Client: Which surface of the target does this minibinder cover?

Consultant: The target is a cytidine deaminase from Bacteroidales. The binder pairs a strand with its N-terminal strand and lays a helix across a neighbouring, largely hydrophobic patch that includes a loop near the target's C-terminus.

Client: Here is the target sequence: MKEIKIESRIKVCKMSELASDEQRLIEMAKKATDNSYSPYSHFKVGAAIRLGDGTEIIGANQENAAFSVTMCAERSAIFAAMTQYPDQPITHLAIAARNENGFMAESTAPCGSCRQVILEVENLHKQQIRLYLYGENNIYVIESIKDILPLNFDSESM

And the starting binder, 75 residues long: GPPRYPDGSLDPNNFVLELMKYVQGDLIIVFELKDGNAKVTVHYGEDKKVEFIAKNPKVPDEDVKRTIEIIRADQ

Predicted complex (target, then binder):
């Protein structure tokens, strides 16, 4: 007999409830949507990360006609950071999305591939990545990607 | 919405994402796994919660819909 308890915790905030440096990171993610190459979906995603030493890097989704090689905003920022600053942990990640009508009312969560990449980086650096999922109605603040991957592992005991 | 199994159920990861759309405050979901069952507790307010039992890691469509209906009625 085995008991396993998994908890997912998601906080909901308004922009005004966040610290000024958190607001700035989110604004960077919003601006990064301008760098999106999204001719197929028309869905522009921007990301901004902060590293342990305070360095900030942006990413934006880069679509391809061969959809399997499309690069999401989160991974574009993360892979650049891992290449250029391999010894620095990632501590914060903000994500924003918009279409032709403006920023999305509801926040956009990372896709499954991006969630797995974020999890890998958390484990590699032994550092949780605080996530800010921007929406015009609310901002979701998540202390670790594990809060939106409660069963990221199986554990064969389950 | 997030991907669903053919029977309409969601895996726990997608259940979290689905509920995020409907809460106005903090969301805490607790999955207690024992002997092939999952006791699911959704805390969506200061002292408000919804509880149900699911088998296997899937969250049945009926429980998803009812949880959303309860949360929306309270908010």
């Amino acid at each position: 007999m085995k008991e396993i308890k998994i908890e997912s915790r998601i906080k909901v905030c308004k922009m005004s409830e966040l610290a000024s440096d958190e607001q700035r990171l989110i604004e960077m993610a919003k601006k990064a949507t301008d760098n999106s190459y999204s001719p197929y979906s028309h869905f522009k995603v921007g990301a901004a990360i902060r590293l342990g030493d305070g360095t900030e890097i942006i990413g934006a989704n880069q679509e391809n006609a061969a959809f399997s090689v499309t690069m999401c905003a989160e991974r574009s920022a993360i892979f650049a950071a891992m290449t250029q600053y391999p010894d620095q942990p990632i501590t914060h990640l903000a994500i924003a999305a918009r279409n032709e009508n403006g920023f999305m009312a509801e926040s956009t969560a990372p896709c499954g591939s991006c969630r797995q990449v974020i999890l890998e980086v958390e484990n590699l650096h032994k550092q949780q990545i605080r996530l800010y999922l921007y929406g015009e109605n609310n901002i979701y603040v998540i202390e670790s990607i594990k809060d939106i991957l409660p069963l990221n592992f199986d554990s064969e005991s389950m | 919405g997030p991907p669903r199994y053919p029977d309409g159920s969601l895996d726990p990861n997608n259940f979290v994402l689905e509920l995020m759309k409907y809460v106005q405050g903090d969301l805490i979901i607790v999955f207690e796994l024992k002997d092939g069952n999952a006791k699911v507790t959704v805390h969506y307010g200061e002292d408000k919660k919804v509880e149900f039992i699911a088998k296997n890691p899937k969250v049945p469509d009926e429980d998803v819909k009812r949880t959303i209906e309860i949360i929306r009625a309270d908010q």

How do they fit together?

Consultant: Binder Leu27, Ile29, Phe31 and Leu33 form backbone hydrogen bonds with target Ile10, Ser8, Ile6 and Ile4, respectively. The binder's first helix reaches target Ile148 through Leu151, plus Ile10 and Tyr140. All structures and outcomes here are computed predictions, so real binding may differ.

Client: With that design as the reference, what does p.Phe31Tyr do in the binder's pairing strand?

Consultant: Predicted affinity holds about level. Tyrosine keeps the backbone hydrogen bond to target Ile6 but loses phenylalanine's packing against target Pro150. The added hydroxyl seems tolerated without offering anything, so the reference keeps Phe31.

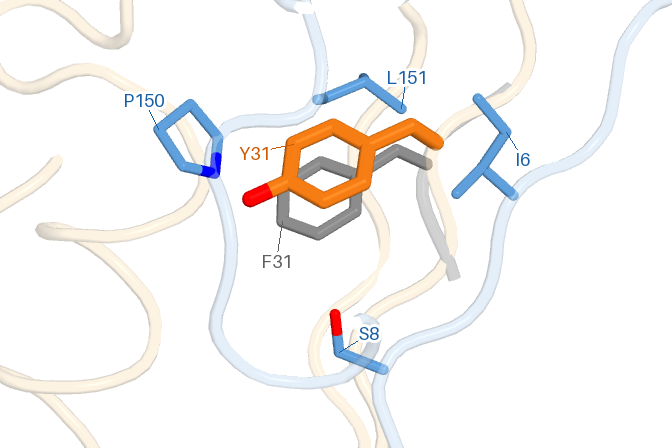
The p.Phe31Tyr swap, with the old side chain gray, the new one orange, and target Ile6, Ser8, Pro150 and Leu151 blue. In every panel, a dashed line is a polar contact in that particular model; the text goes by what most predictions agree on, which may be fewer bonds.

Client: What about p.Pro57Tyr, in a binder loop?

Consultant: This swap is expected to enhance affinity. Proline only grazes target Leu151, whereas tyrosine hydrogen bonds to the backbone of target Pro150. The binder also shifts, gaining hydrogen bonds from its Gln24 and Gly25 to target Asn138 and Val12. Meanwhile, binder Asn13 loses its packing on target Leu149 and its bond to Leu151, and binder Leu17 leaves target Ile148. Tyrosine's longer reach probably helps, though the rearrangement may contribute. This mutant becomes the reference.

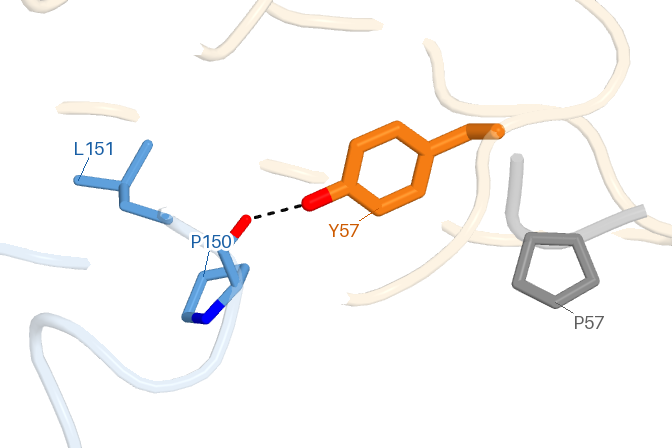
The p.Pro57Tyr swap beside target Pro150 and Leu151.

Client: And p.Asp63Asn, in the binder's second helix?

Consultant: Predicted affinity falls sharply. The aspartate rests against target Gln116, while the mutant cannot be placed reliably on the target. Asparagine removes a charge with little change in shape, and that contact hardly explains so large a loss. Asp63 stays.

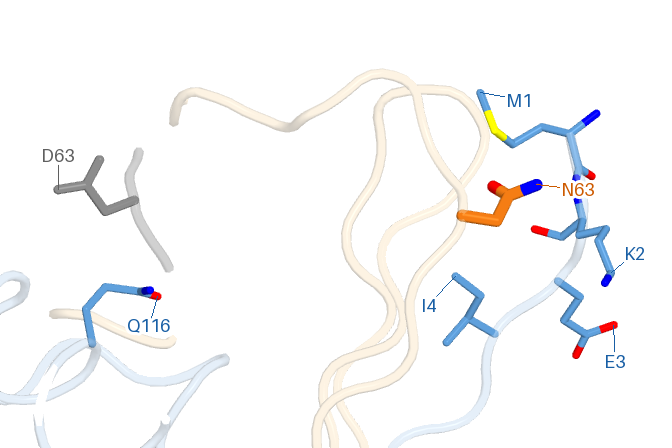
The p.Asp63Asn mutant overlaid on the reference pose, with target Met1 through Ile4 and Gln116.

Client: Back on the binder strand, how does p.Phe31Pro fare?

Consultant: It is expected to reduce affinity greatly. In the reference, Phe31 bonds to the backbone of target Ile6 and packs against target Pro150 and Leu151; with proline, no dependable complex emerges. Proline lacks both an aromatic ring and the backbone NH used in strand pairing, so it plausibly undermines both roles. The swap is dropped.

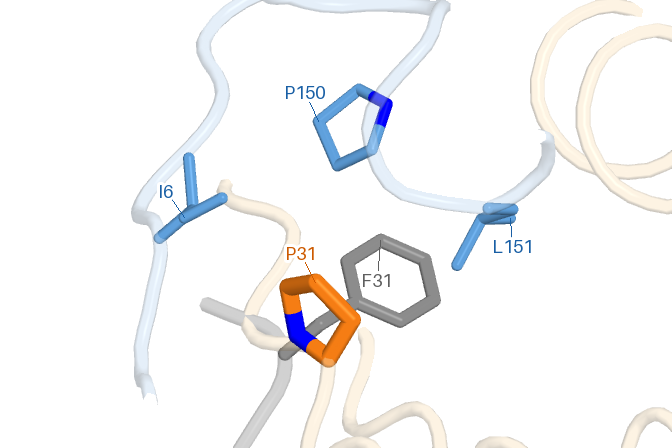
The p.Phe31Pro swap near target Ile6, Pro150 and Leu151.

Client: What happens with p.Asp63Phe in the second helix?

Consultant: Predicted affinity is essentially unchanged. Phenylalanine gives up the contact with target Gln116 and finds no lasting partner. As the pose shifts, binder Asn13 regains its earlier contacts and binder Val16 meets target Ile148, but the bonds from binder Gln24 and Gly25 disappear. Since this swap also removes the charge, charge loss alone cannot explain the asparagine result. The reference stands.

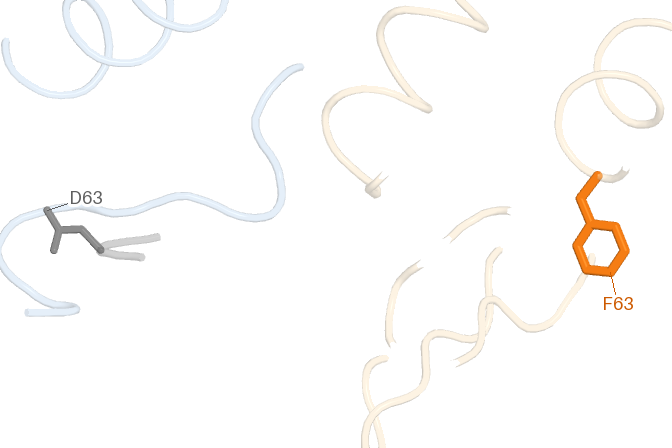
The p.Asp63Phe swap, with the old binder overlaid on the new pose.

Client: How about p.Met20Phe, in the binder's first helix?

Consultant: There is a steep fall in predicted affinity. Methionine nestles among target Ile10, Val12, Tyr140 and Phe153, whereas the mutant's placement is uncertain. A flexible chain probably fits this hydrophobic hollow in a way that a rigid ring cannot. Met20 is retained.

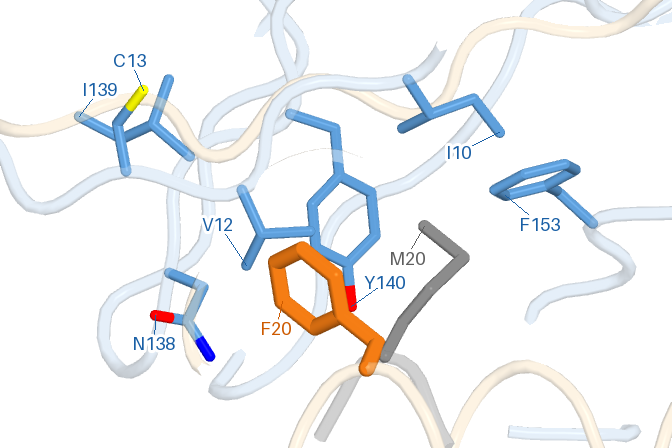
The p.Met20Phe mutant on the reference pose, amid target Ile10, Val12, Tyr140 and Phe153.

Client: And p.Asn13Asp, in the same helix?

Consultant: That is expected to reduce affinity severely. Binder Asn13 lies against target Leu151 and Asn152 and hydrogen bonds to the latter's backbone. The mutant has no convincing bound arrangement. Aspartate cannot donate a hydrogen bond as the amide can, and its charge may sit poorly beside backbone carbonyls. Asn13 remains.

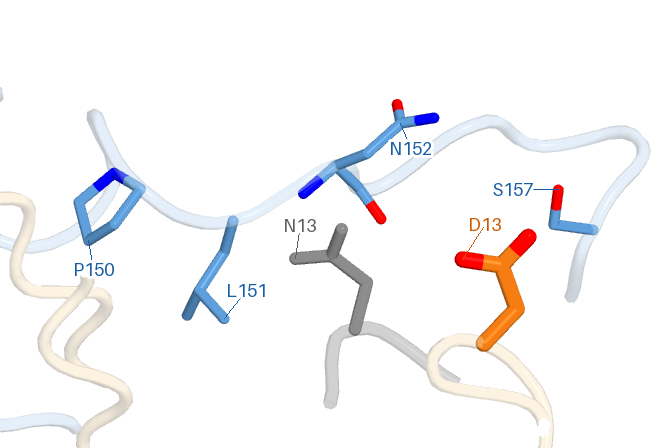
The p.Asn13Asp mutant on the reference pose, near target Pro150, Leu151 and Asn152.

Client: What does p.Phe31Leu do in the binder strand?

Consultant: Predicted affinity falls. Phenylalanine's contacts with target Ile6, Pro150 and Leu151 give way to an uncertain pose. Leucine is hydrophobic and can still pair through its backbone, which suggests that the ring's size or flat face matters. The reference is unchanged.

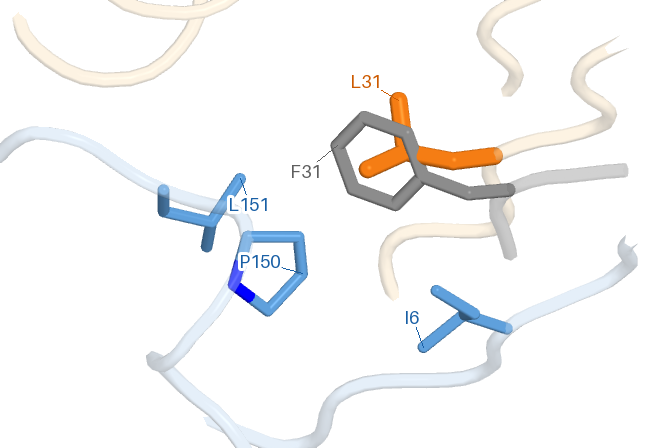
The p.Phe31Leu swap with target Ile6, Pro150 and Leu151.

Client: And p.Phe31Met?

Consultant: Here predicted affinity falls a long way, so Phe31 stays. The mutant has no trustworthy pose to compare with the ring's packing on target Pro150 and Leu151. With only tyrosine tolerated among these replacements, I infer a preference for an aromatic side chain.

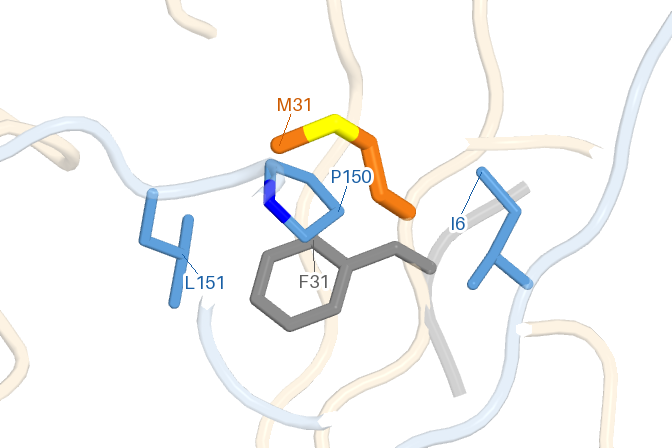
The p.Phe31Met swap beside target Ile6, Pro150 and Leu151.

Client: What about p.Asp35Asn, in the loop after the binder's pairing strand?

Consultant: It is expected to reduce affinity drastically. The aspartate merely brushes target Met1, yet the mutant lacks a well-defined position on the target. The contacts do not explain this, and the swap is left out.

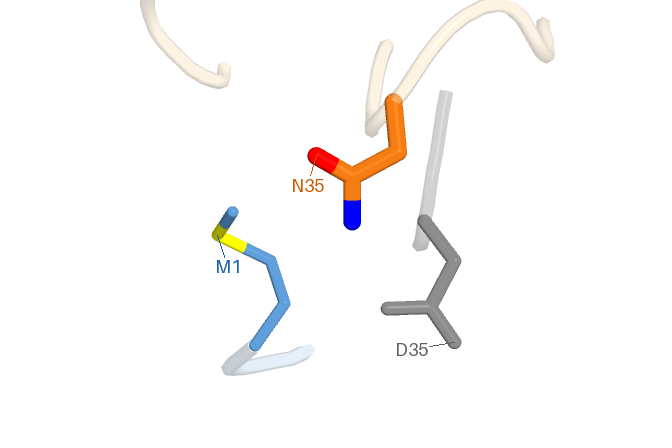
The p.Asp35Asn mutant overlaid on the reference pose, beside target Met1.

Client: How does p.Glu32Tyr, within that strand, turn out?

Consultant: Predicted affinity rises. Glutamate makes only glancing contact with target Ile4 and Lys5, while tyrosine packs against target Glu3 and Lys5. Tyrosine suits strands, and its ring probably offers a broad surface to the carbon portions of those charged side chains. The pose shifts too: binder Asn13 recovers its packing on target Leu149 and its bond to the Leu151 backbone, and binder Val16 meets target Ser8, while the bonds from binder Gln24 and Gly25 are lost. This mutant is now the reference.

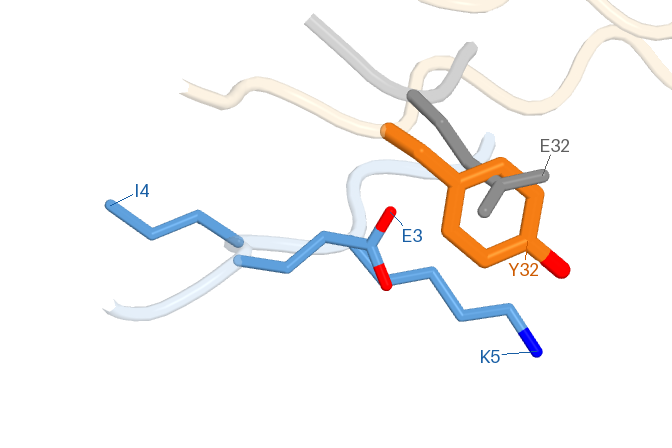
The p.Glu32Tyr swap alongside target Glu3, Ile4 and Lys5.

Client: What follows from p.Leu17Phe, in the binder's first helix?

Consultant: Predicted affinity falls heavily. Leucine sits against target Ile148 in this reference, and the mutant has no reliable placement. The larger ring may be hard to accommodate with the helix seated as it is here. Leu17 is kept.

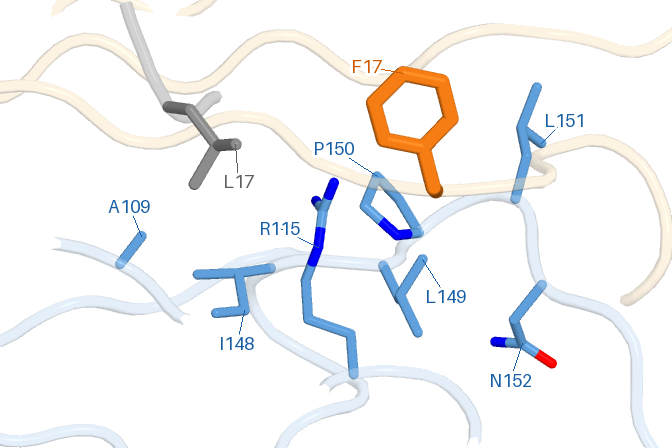
The p.Leu17Phe mutant on the reference pose, near target Ala109, Arg115 and Ile148 through Asn152.

Client: And p.Tyr32Phe on the binder strand?

Consultant: Removing the hydroxyl is expected to reduce affinity. Phenylalanine still lies against target Lys5 but no longer against Glu3. That suggests tyrosine's polar tip helps the ring span both residues, although no hydrogen bond is evident. Tyr32 stays.

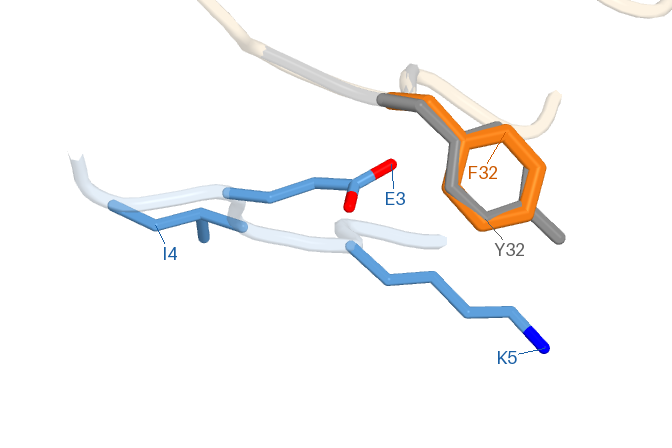
The p.Tyr32Phe swap with target Glu3, Ile4 and Lys5.

Client: What does p.Asn13Ser do in the first helix?

Consultant: It brings a large fall in predicted affinity. Binder Asn13 now touches target Leu149, Pro150 and Leu151 and bonds to the Leu151 backbone; with serine, the pose is unresolved. Serine can donate a hydrogen bond but is shorter. Taken with aspartate, this suggests the site needs both the amide's reach and its chemistry. The reference keeps Asn13.

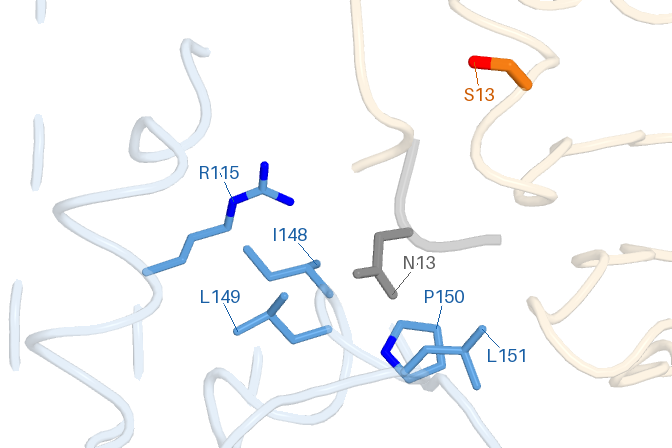
The p.Asn13Ser mutant on the reference pose, beside target Arg115 and Ile148 through Leu151.

Client: How about p.Gly25Arg, in the binder loop leading into the pairing strand?

Consultant: Predicted affinity rises strongly. Like glycine, arginine only skims target Ile10 and Val12, so its own contacts do not explain the gain. Elsewhere, binder Gln24 gains hydrogen bonds to target Asn138 and Tyr140, and binder Met20 reaches target Ile148. Binder Val16, Ile28 and Asp35 lose contact with target Ser8, Glu7 and Met1, respectively. Replacing a flexible glycine may settle the loop in a useful shape. This mutant takes over as the reference.

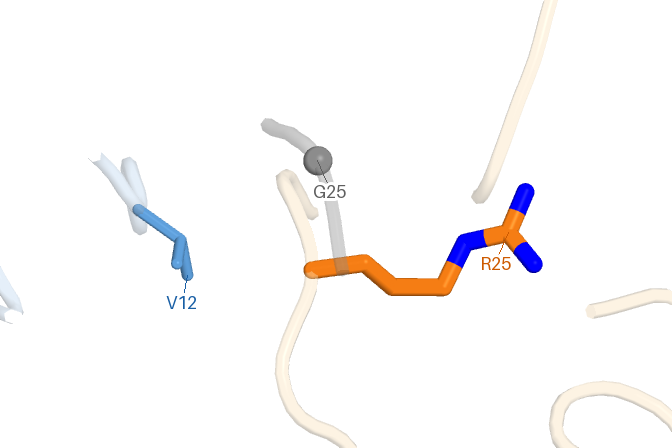
The p.Gly25Arg swap near target Val12.

Client: With that reference, what does p.Leu17Phe do?

Consultant: Predicted affinity stays about the same. Leucine now rests on target Arg115, and phenylalanine rests on target Ala109 instead, apparently an even trade. The earlier penalty for this swap therefore seems to depend on the surrounding design. Leu17 remains in the reference.

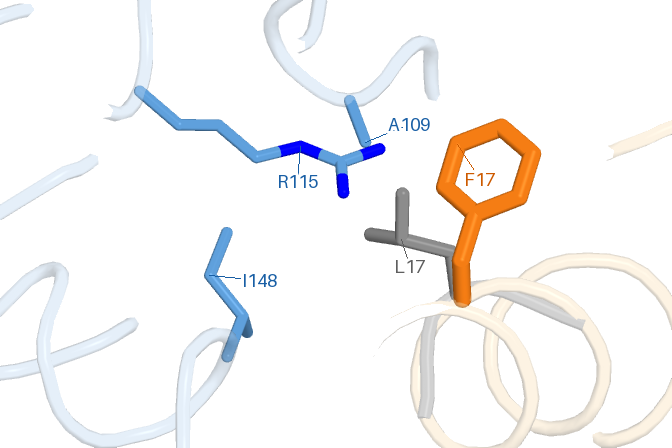
The p.Leu17Phe swap among target Ala109, Arg115 and Ile148.

Client: And p.Leu33Thr, on the binder strand?

Consultant: This mutant is expected to reduce affinity greatly. Leucine pairs with the backbone of target Ile4 and packs against target Ile4, Ile6 and Leu151, whereas threonine leaves no credible pose. Although threonine favors strands, it is probably too short and polar to bridge that hydrophobic cluster. The swap is discarded.

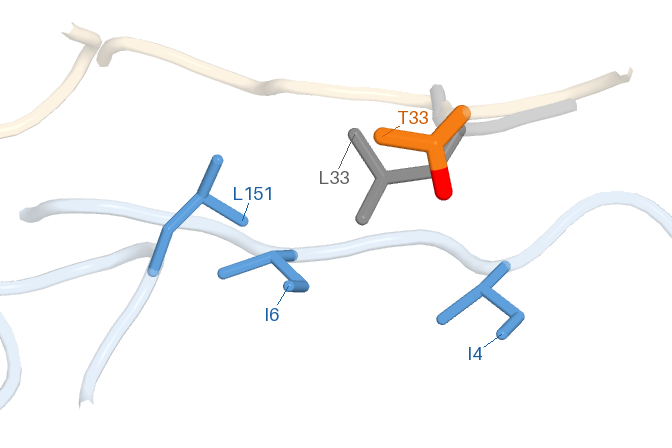
The p.Leu33Thr mutant on the reference pose, with target Ile4, Ile6 and Leu151.

Client: Which design comes out best overall?

Consultant: The one carrying p.Pro57Tyr, p.Glu32Tyr and p.Gly25Arg, with predicted affinity far above the start. Its sequence is: GPPRYPDGSLDPNNFVLELMKYVQRDLIIVFYLKDGNAKVTVHYGEDKKVEFIAKNYKVPDEDVKRTIEIIRADQ

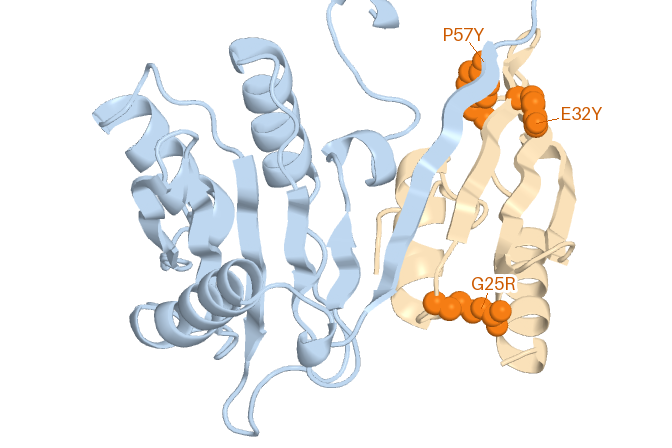
The whole final complex, with the target pale blue, the binder pale orange and the side chains that differ from the start as orange spheres.

Client: So what does this target want from a binder?

Consultant: The predictions favor a strand paired through binder positions 27, 29, 31 and 33, with an aromatic ring at 31, tyrosine at 32 across target Glu3 and Lys5, and hydrophobic leucine at 33. On the binder helix, they favor asparagine at 13 against the backbone of the target loop and flexible methionine at 20 beside target Ile10 and Tyr140. In the binder loops, they prefer tyrosine at 57, which ends up packed against target Leu151, and arginine over glycine at 25, perhaps for its effect on neighbouring Gln24.

They argue against proline, leucine or methionine at binder position 31, removing the hydroxyl at 32, threonine at 33, aspartate or serine at 13, and phenylalanine at 20. Phenylalanine at 17 is neutral at best. They also disfavor asparagine in place of binder Asp35 or Asp63, even though both make little contact with the target.